# Reading the binding surface of a DUF2188 domain

A tryptophan on one of the target's helices stood out at this site, which also took in neighbouring helices, loops and the edge of a sheet. The target was a DUF2188 domain-containing protein from Bacillota, possibly just one domain of it, and the partner was a 66-residue minibinder. All structures and binding outcomes here came from computational prediction, not measurement.

Target sequence: MPWTKEDYPQSMKNLPAKTRDKAIEIGNALVDDGYDEGRAIPIAVSQAEKWADGSSPDDSHSKEEYHVVSDEQGWMVKKEGSKRASYRFDTKQEAVEKGRELVRNNDCSLVVHLKDGSVENTVNSK

Starting binder: MKKYERNGETIYEIEVAGMTFLIDAEVEDFGIEMAYYNISRKYGYSDEATRLWLEVVRKLRILREQ

Predicted starting complex, target first:
């Protein structure tokens, strides 16, 4: 059942009405494309909040970059320019989640690599 | 758009509005989050960025179901 202004997830209740309406739009679209509600709601809220702020992503890199990179032993999270891993994990999922945590808690950015070393999800990198 | 295997990784390659996104199926949620960021760097956090991003998500669904 699609969400509406009158029937929406409890996690959205404290959002400003304009932000909540946008989150409903995004959330409904994600569910229509096969995302379960538990995945759709956090994504929708996060994007609606950025949209409501009206800013653009900050392109300033004033701090450290972390990289998620594979090797023969698994996956590591390392600082740019370092040869030593800050963290090691058996799976890419774990390494990426740690990288997200570092970005959330620090003024840094995250670069995730495919196994061949190329950067994942790069549009304008060259 | 295409789906392929490389070095044991399943990769979705998606083109929207002249942008190309490579998304690793293993971390798909991260991939679509980064697509939104990269679209928004060009378009701002705008209604147009939302529309383009949802097109990425729709194409990803199509590839996932192949």
């Amino acid at each position: 059942m699609p969400w509406t202004k009158e029937d929406y997830p409890q996690s959205m209740k404290n959002l400003p009405a304009k932000t909540r309406d946008k989150a409903i739009e995004i959330g409904n679209a994600l569910v229509d494309d096969g995302y379960d509600e538990g995945r759709a709601i956090p994504i929708a809220v996060s994007q609606a909040e950025k949209w409501a702020d009206g800013s653009s992503p900050d392109d300033s890199h004033s701090k450290e970059e972390y990289h998620v990179v594979s090797d023969e032993q698994g996956w590591m999270v390392k600082k740019e320019g370092s040869k030593r891993a800050s963290y090691r994990f058996d799976t890419k999922q774990e390494a990426v989640e740690k990288g997200r945590e570092l970005v959330r808690n620090n003024d840094c950015s995250l670069v995730v690599h495919l196994k061949d070393g190329s950067v994942e999800n790069t549009v304008n990198s060259k | 758009m295409k789906k392929y295997e490389r070095n044991g990784e399943t990769i979705y390659e998606i083109e929207v509005a002249g942008m190309t996104f490579l998304i690793d199926a293993e971390v798909e949620d991260f991939g679509i989050e980064m697509a939104y960021y990269n679209i928004s760097r060009k378009y701002g956090y705008s209604d147009e960025a939302t529309r383009l991003w949802l097109e990425v998500v729709r194409k990803l669904r199509i590839l996932r179901e192949q």

In each round, a script made replacements in the template, meaning the best design so far, and the result was compared with that template. Residues belong to the binder unless labelled as the target's.

## The binder's strands and first helix

Round 1 introduced p.Leu22Ile/p.Glu28Pro/p.Glu33Ile, and the predicted outcome for binding was a decline. The strand lost its backbone hydrogen bond from position 22 to target Asn121, and proline could not make Glu28's hydrogen bond to target Tyr35. Ile33 traded a salt bridge with target Arg100 for packing on target Ile43. Any of these losses could have contributed.

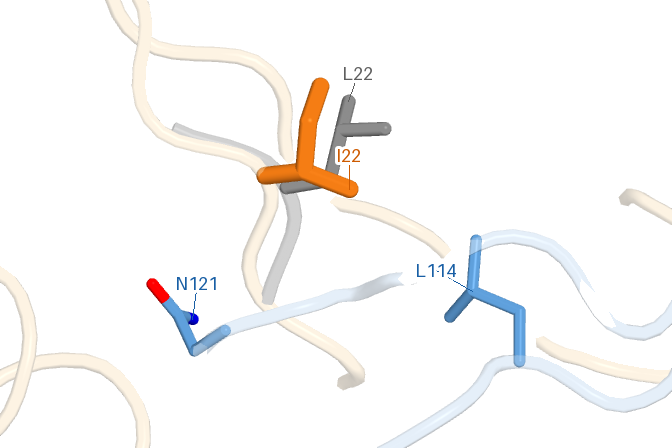
The p.Leu22Ile replacement near target Leu114 and Asn121, with the old side chain gray, the new one orange and target residues blue. Only one of the repeated predictions is pictured each time, with dashes for its possible hydrogen bonds; the text follows the consensus of the predictions, so the two can differ.

Following p.Glu33Ile/p.Tyr36Lys in round 2, the binder was predicted to bind less tightly. Ile33 made the same trade as before. Lys36 still lay against target Gln47 and added a hydrogen bond to it, but this apparently did not make up for the missing ring or salt bridge.

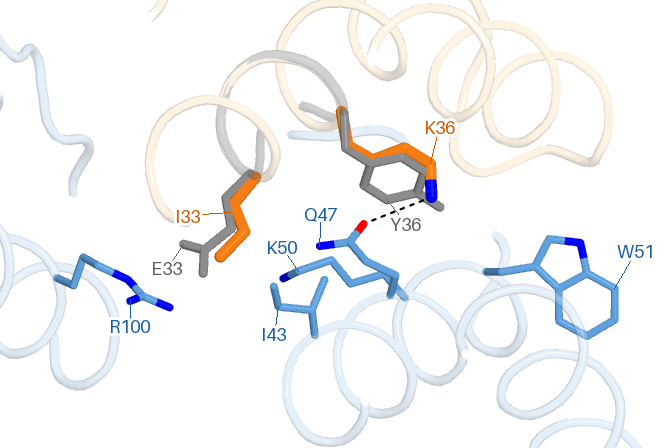
The p.Glu33Ile/p.Tyr36Lys pair with target Ile43, Gln47, Lys50, Trp51 and Arg100.

After p.Glu9Arg/p.Arg58Lys in round 3, the modelled interface was plausibly as stable as before, and the template stayed. Glu9 had paired with target Lys92 and touched target Leu114 and Lys115, whereas Arg9 found no lasting partner and the binder shifted. Position 58 only grazed target Asp33 either way. The contacts did not explain why so much loss was tolerated.

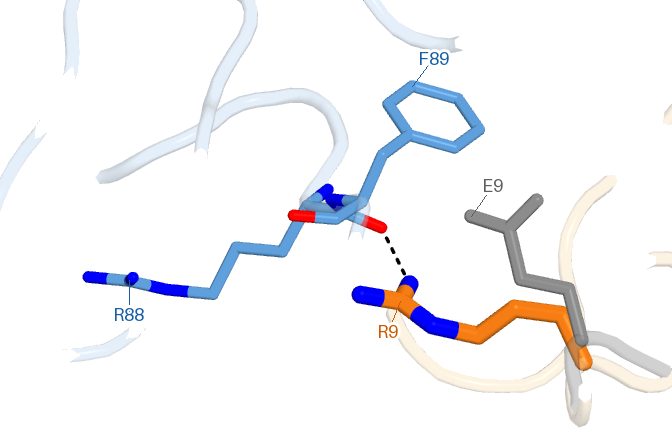
The p.Glu9Arg replacement near target Arg88 and Phe89, with the old binder laid onto the new pose.

In round 4, the computed outcome of p.Leu22Met/p.Glu26Tyr for target engagement was essentially no change, so neither was kept. Met22 preserved the bond to target Asn121, which used only backbone atoms. Tyr26 rested on target Gln93, where the loop's glutamate had hardly reached.

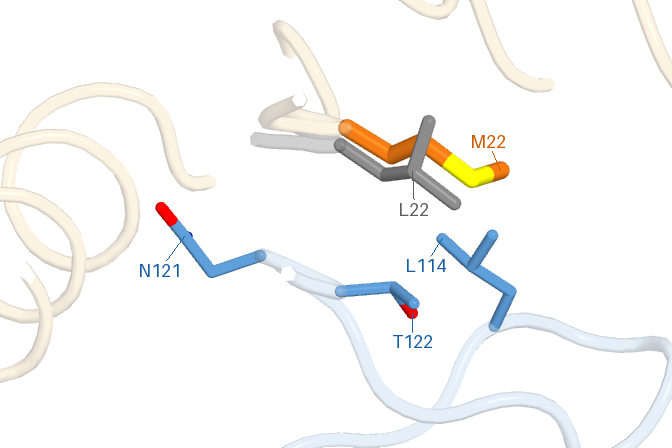
The p.Leu22Met replacement beside target Leu114, Asn121 and Thr122.

## Along the two binder helices

Round 5, p.Arg58Val/p.Arg61Ile, weakened predicted binding. On the second helix, Val58 met target Asp33 and Ile61 lay across target Asp33, Gly34 and Tyr35, but Arg61's salt bridge to that aspartate was gone. Further off, Tyr45 lost its backbone bond to target Ser55, and Thr50 its hydrogen bond to target Lys22. The added packing seemed insufficient compensation.

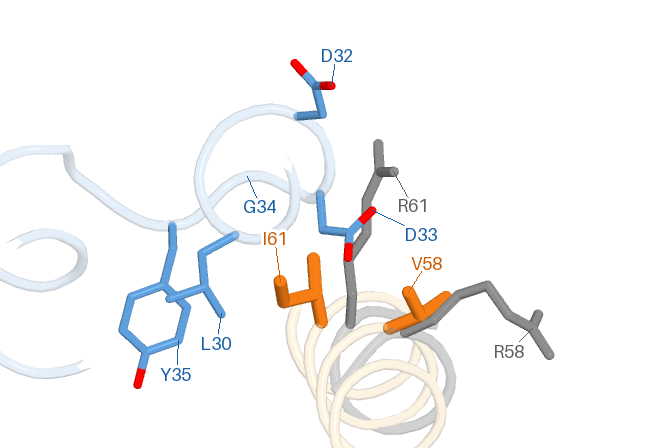
The p.Arg58Val/p.Arg61Ile pair with target Leu30, Asp32, Asp33, Gly34 and Tyr35.

Round 6 brought p.Ala35Val/p.Ser40Asn, and predicted binding declined sharply. Val35, like alanine, scarcely reached target Asn121, while Asn40 loosened serine's contact with target Pro57. Tyr45 lost its backbone bond again, and Asp47 its hydrogen bond to target Trp51. Larger side chains here may have disturbed how the first helix sat.

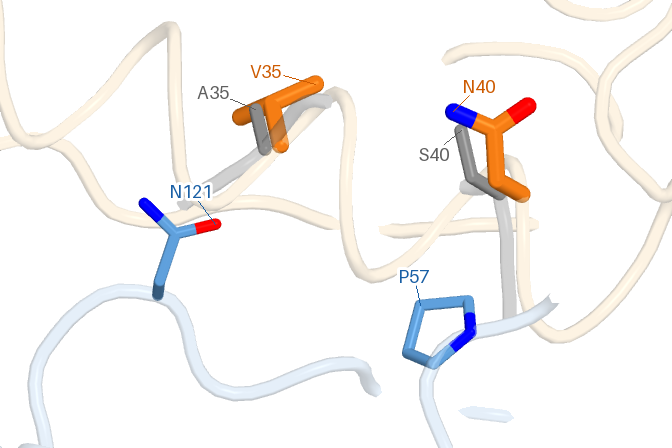
The p.Ala35Val/p.Ser40Asn pair near target Pro57 and Asn121.

Following p.Arg6Tyr/p.Glu33Leu in round 7, the binder was expected to bind about as tightly as the template, which was retained. Tyr6 replaced a salt bridge to target Asp116 with a hydrogen bond and packing. Leu33 left target Arg100 for target Ile43, suggesting that this salt bridge was dispensable in some combinations.

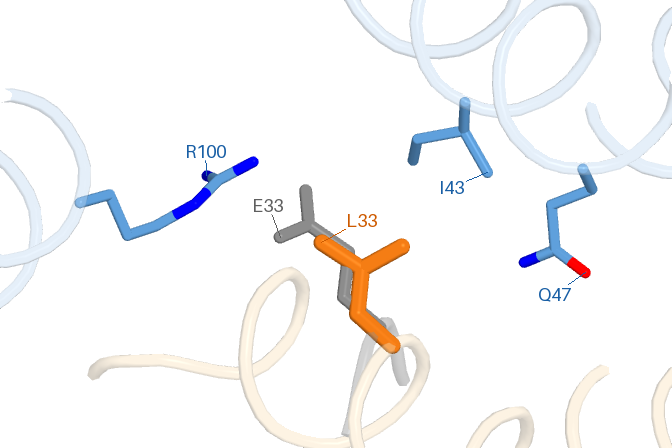
The p.Glu33Leu replacement with target Ile43, Gln47 and Arg100.

After p.Asp24Glu/p.Glu28Lys in round 8, the predicted interface was plausibly just as stable, and the template again stood. The longer Glu24 kept the salt bridge to target Lys92 and remained near the like-charged target Glu120. Lys28 let go of target Tyr35, so that hydrogen bond appeared to count for little.

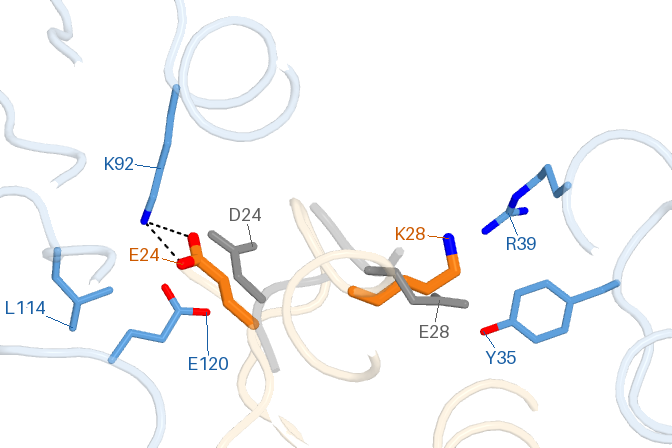
The p.Asp24Glu/p.Glu28Lys pair with target Tyr35, Arg39, Lys92, Leu114 and Glu120.

In round 9, the predicted outcome of p.Glu28Asp/p.Asp47Glu/p.Leu54Asn was a large loss of engagement. Asp28 swapped target Tyr35 for a salt bridge with target Arg39. Glu47 still paired with target Lys22, but left target Trp51 and brought its charge near target Glu25. Polar Asn54 largely gave up leucine's packing on target Ala29. Both second-helix replacements were likely suspects.

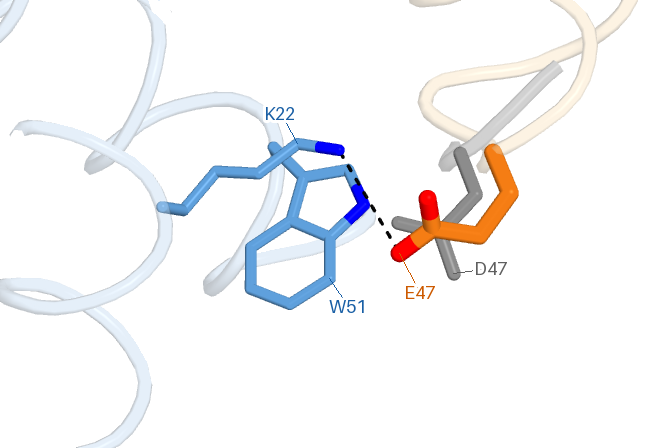
The p.Asp47Glu replacement beside target Lys22 and Trp51.

## Around target Gln47 and Lys50

Round 10, p.Asn7Ala/p.Tyr36Phe/p.Tyr37Glu, strengthened predicted binding. Ala7 mostly withdrew from target Lys115, and Phe36 kept a ring against target Gln47 without the hydroxyl. Where Tyr37 had leaned on target Pro57, Glu37 formed a salt bridge with target Lys50. That charge pair was a reasonable explanation, though it was never tested alone. All three replacements entered the template.

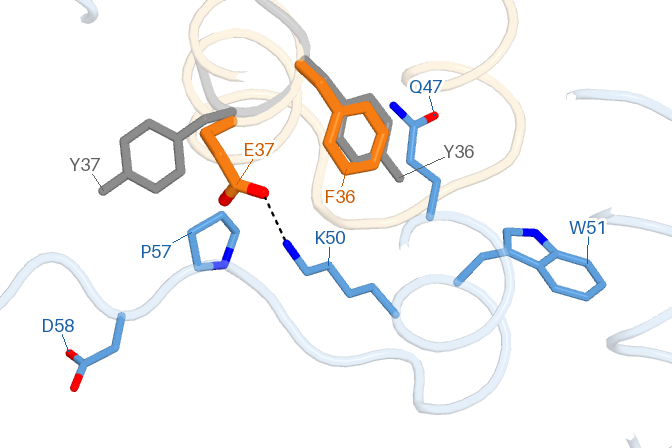
The p.Tyr36Phe/p.Tyr37Glu pair with target Gln47, Lys50, Trp51, Pro57 and Asp58.

Round 11 introduced p.Glu28Gln/p.Glu33Lys/p.Phe36Met, and the predicted outcome was a steep decline in binding. Neither Gln28 nor Lys33 held a steady contact, and lysine put a positive charge where target Arg100 had enjoyed an acidic partner. Met36 still touched target Gln47, but with a flexible chain in place of a flat ring.

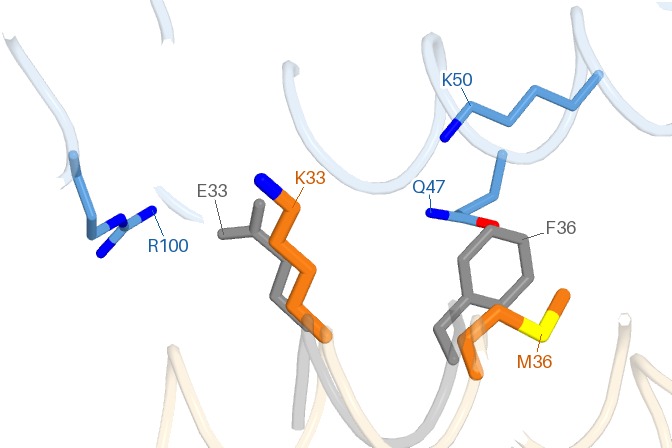
The p.Glu33Lys/p.Phe36Met pair with target Gln47, Lys50 and Arg100.

Following p.Phe36Ile/p.Leu54Phe in round 12, the binder was predicted to bind far less tightly. Ile36 stayed on target Gln47, and Phe54 spread from target Ala29 onto target Glu25 and Ile26. However, Trp53 came off target Gln47, and Arg41 lost its salt bridge to target Asp59. The bulkier ring may have wedged the helix outward.

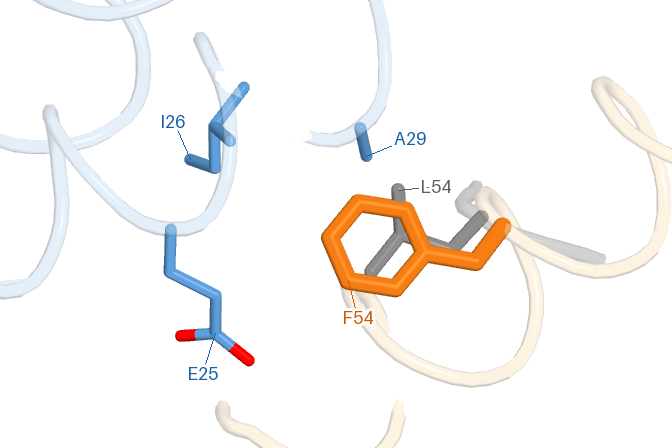
The p.Leu54Phe replacement against target Glu25, Ile26 and Ala29.

## The sheet edge and the target helix bearing Ala29

After p.Phe21Leu/p.Leu54Val in round 13, the modelled interface was plausibly less stable. Leu21 touched target Thr122 instead of target Val123, Val54 still reached target Ala29, and Arg41 again parted from target Asp59. Both side chains had shrunk, so poorer filling was a possible cause.

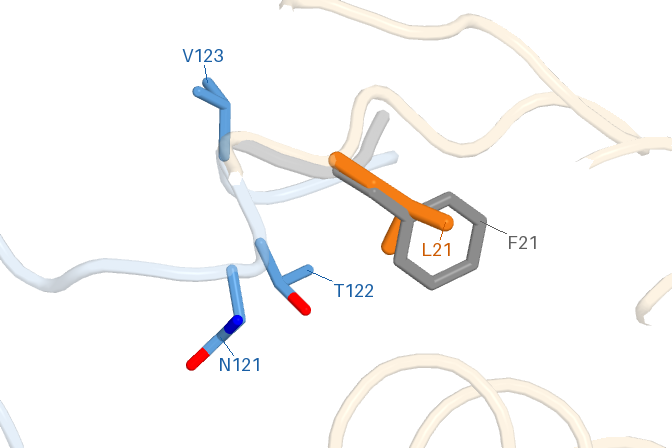
The p.Phe21Leu replacement near target Asn121, Thr122 and Val123.

In round 14, the computed outcome of p.Leu22Met/p.Asp47Leu for engagement was a heavy loss. Met22 restored the backbone bond to target Asn121, which this template lacked. Leu47 could neither pair with target Lys22 nor hydrogen-bond to target Trp51, and nearby Tyr45 and Thr50 lost their hydrogen bonds too. Since Met22 had been tolerated in round 4, suspicion fell mainly on the missing aspartate.

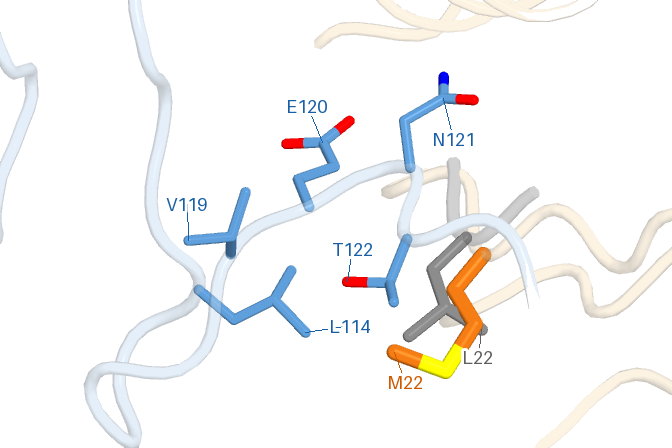
The p.Leu22Met replacement with target Leu114, Val119, Glu120, Asn121 and Thr122.

Round 15, p.Glu33Ala/p.Leu54Asp, greatly weakened predicted binding. Ala33 offered target Arg100 no charge, and Asp54 left target Ala29 without finding another partner. The binder shifted, breaking Asp29's salt bridge to target Arg39. A carboxylate was probably ill suited to leucine's nonpolar seat.

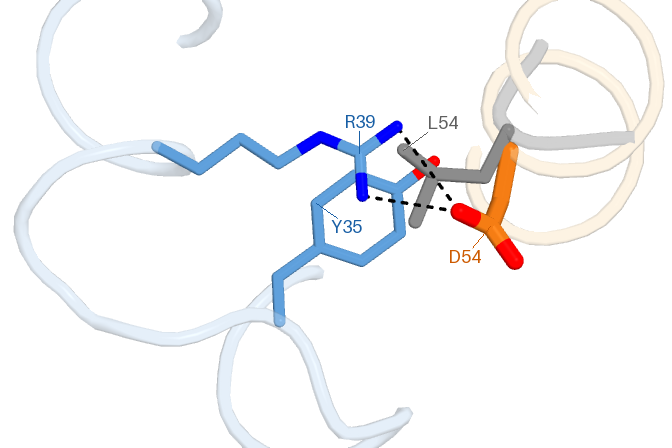
The p.Leu54Asp replacement near target Tyr35 and Arg39, with the old binder laid onto the new pose.

## The charged contacts and helix ends

Round 16 brought p.Glu26Ser/p.Glu37Tyr/p.Asp47Ile, and predicted binding declined severely. No reliable binding arrangement emerged, so new contacts could not be read. Glu26 had been peripheral, but Glu37 and Asp47 had paired with target Lys50 and Lys22 respectively. Removing both charges may have left the helices poorly anchored.

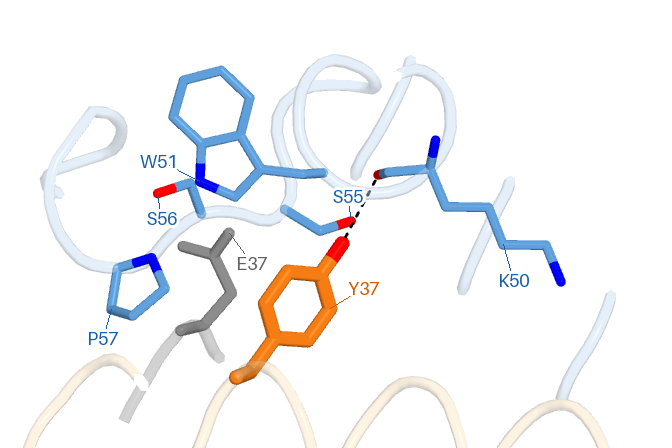
The p.Glu37Tyr replacement with target Lys50, Trp51, Ser55, Ser56 and Pro57.

Following p.Ile32Val/p.Arg61Trp in round 17, the binder was predicted to bind more tightly. Val32 eased away from target Tyr35. Trp61 gave up arginine's salt bridge to target Asp33 and backbone contact with target Asp32, and covered target Asp33, Gly34 and Tyr35. Ile61 had touched the same three in round 5, so the broad ring or the accompanying replacements may have made the difference. Asn38 also gained a hydrogen bond to target Asn121. Both replacements were carried forward.

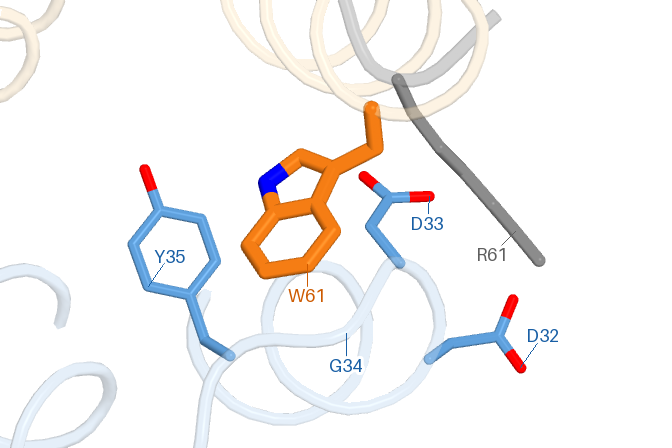
The p.Arg61Trp replacement with target Asp32, Asp33, Gly34 and Tyr35.

After p.Leu22Met/p.Phe36Leu in round 18, the predicted interface was plausibly much less stable. Position 22 only brushed the target's sheet before and after, and Leu36 still met target Gln47. The contacts did not explain the drop, but Met22's earlier tolerance pointed toward the lost ring.

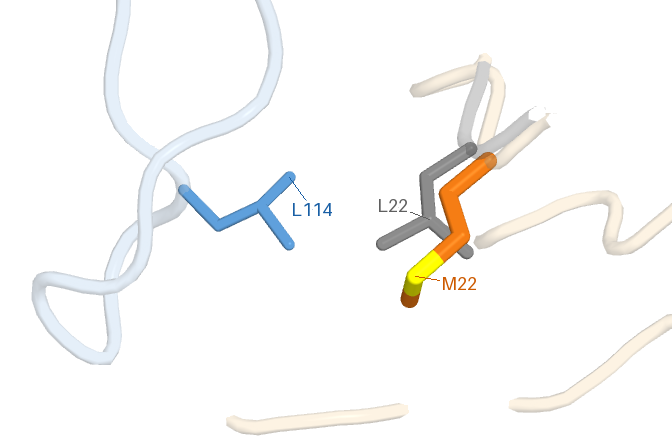
The p.Leu22Met replacement near target Leu114.

## What the target wanted

The best design came from round 17 and carried p.Asn7Ala/p.Ile32Val/p.Tyr36Phe/p.Tyr37Glu/p.Arg61Trp. It was predicted to bind far better than the starting binder, with a confidently modelled interface.

Final binder: MKKYERAGETIYEIEVAGMTFLIDAEVEDFGVEMAFENISRKYGYSDEATRLWLEVVRKLWILREQ

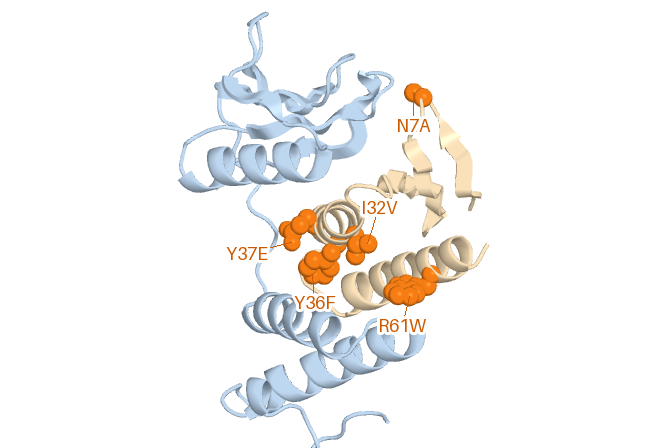
The whole final complex, with the target pale blue, the binder pale orange and side chains differing from the start as orange spheres.

The predictions favored acidic side chains facing the target's basic ones: Asp47 at target Lys22 and Trp51, Glu37 at target Lys50, and Asp29 and Glu33 at target Arg39 and Arg100. They also favored an aromatic ring at position 36 against target Gln47, leucine at 54 against target Ala29, and tryptophan at 61 across target Asp33 to Tyr35. Phe30, Tyr45 and Trp53 supplied broad packing but were never varied. Positions 6, 9, 24 and 28 appeared more forgiving.

Because replacements always came in groups, the cautions remained inferences. The predictions argued against lengthening or neutralizing Asp47, removing the ring at 36, making position 54 polar or changing its size, putting lysine or alanine at 33, and enlarging positions 35 and 40 together.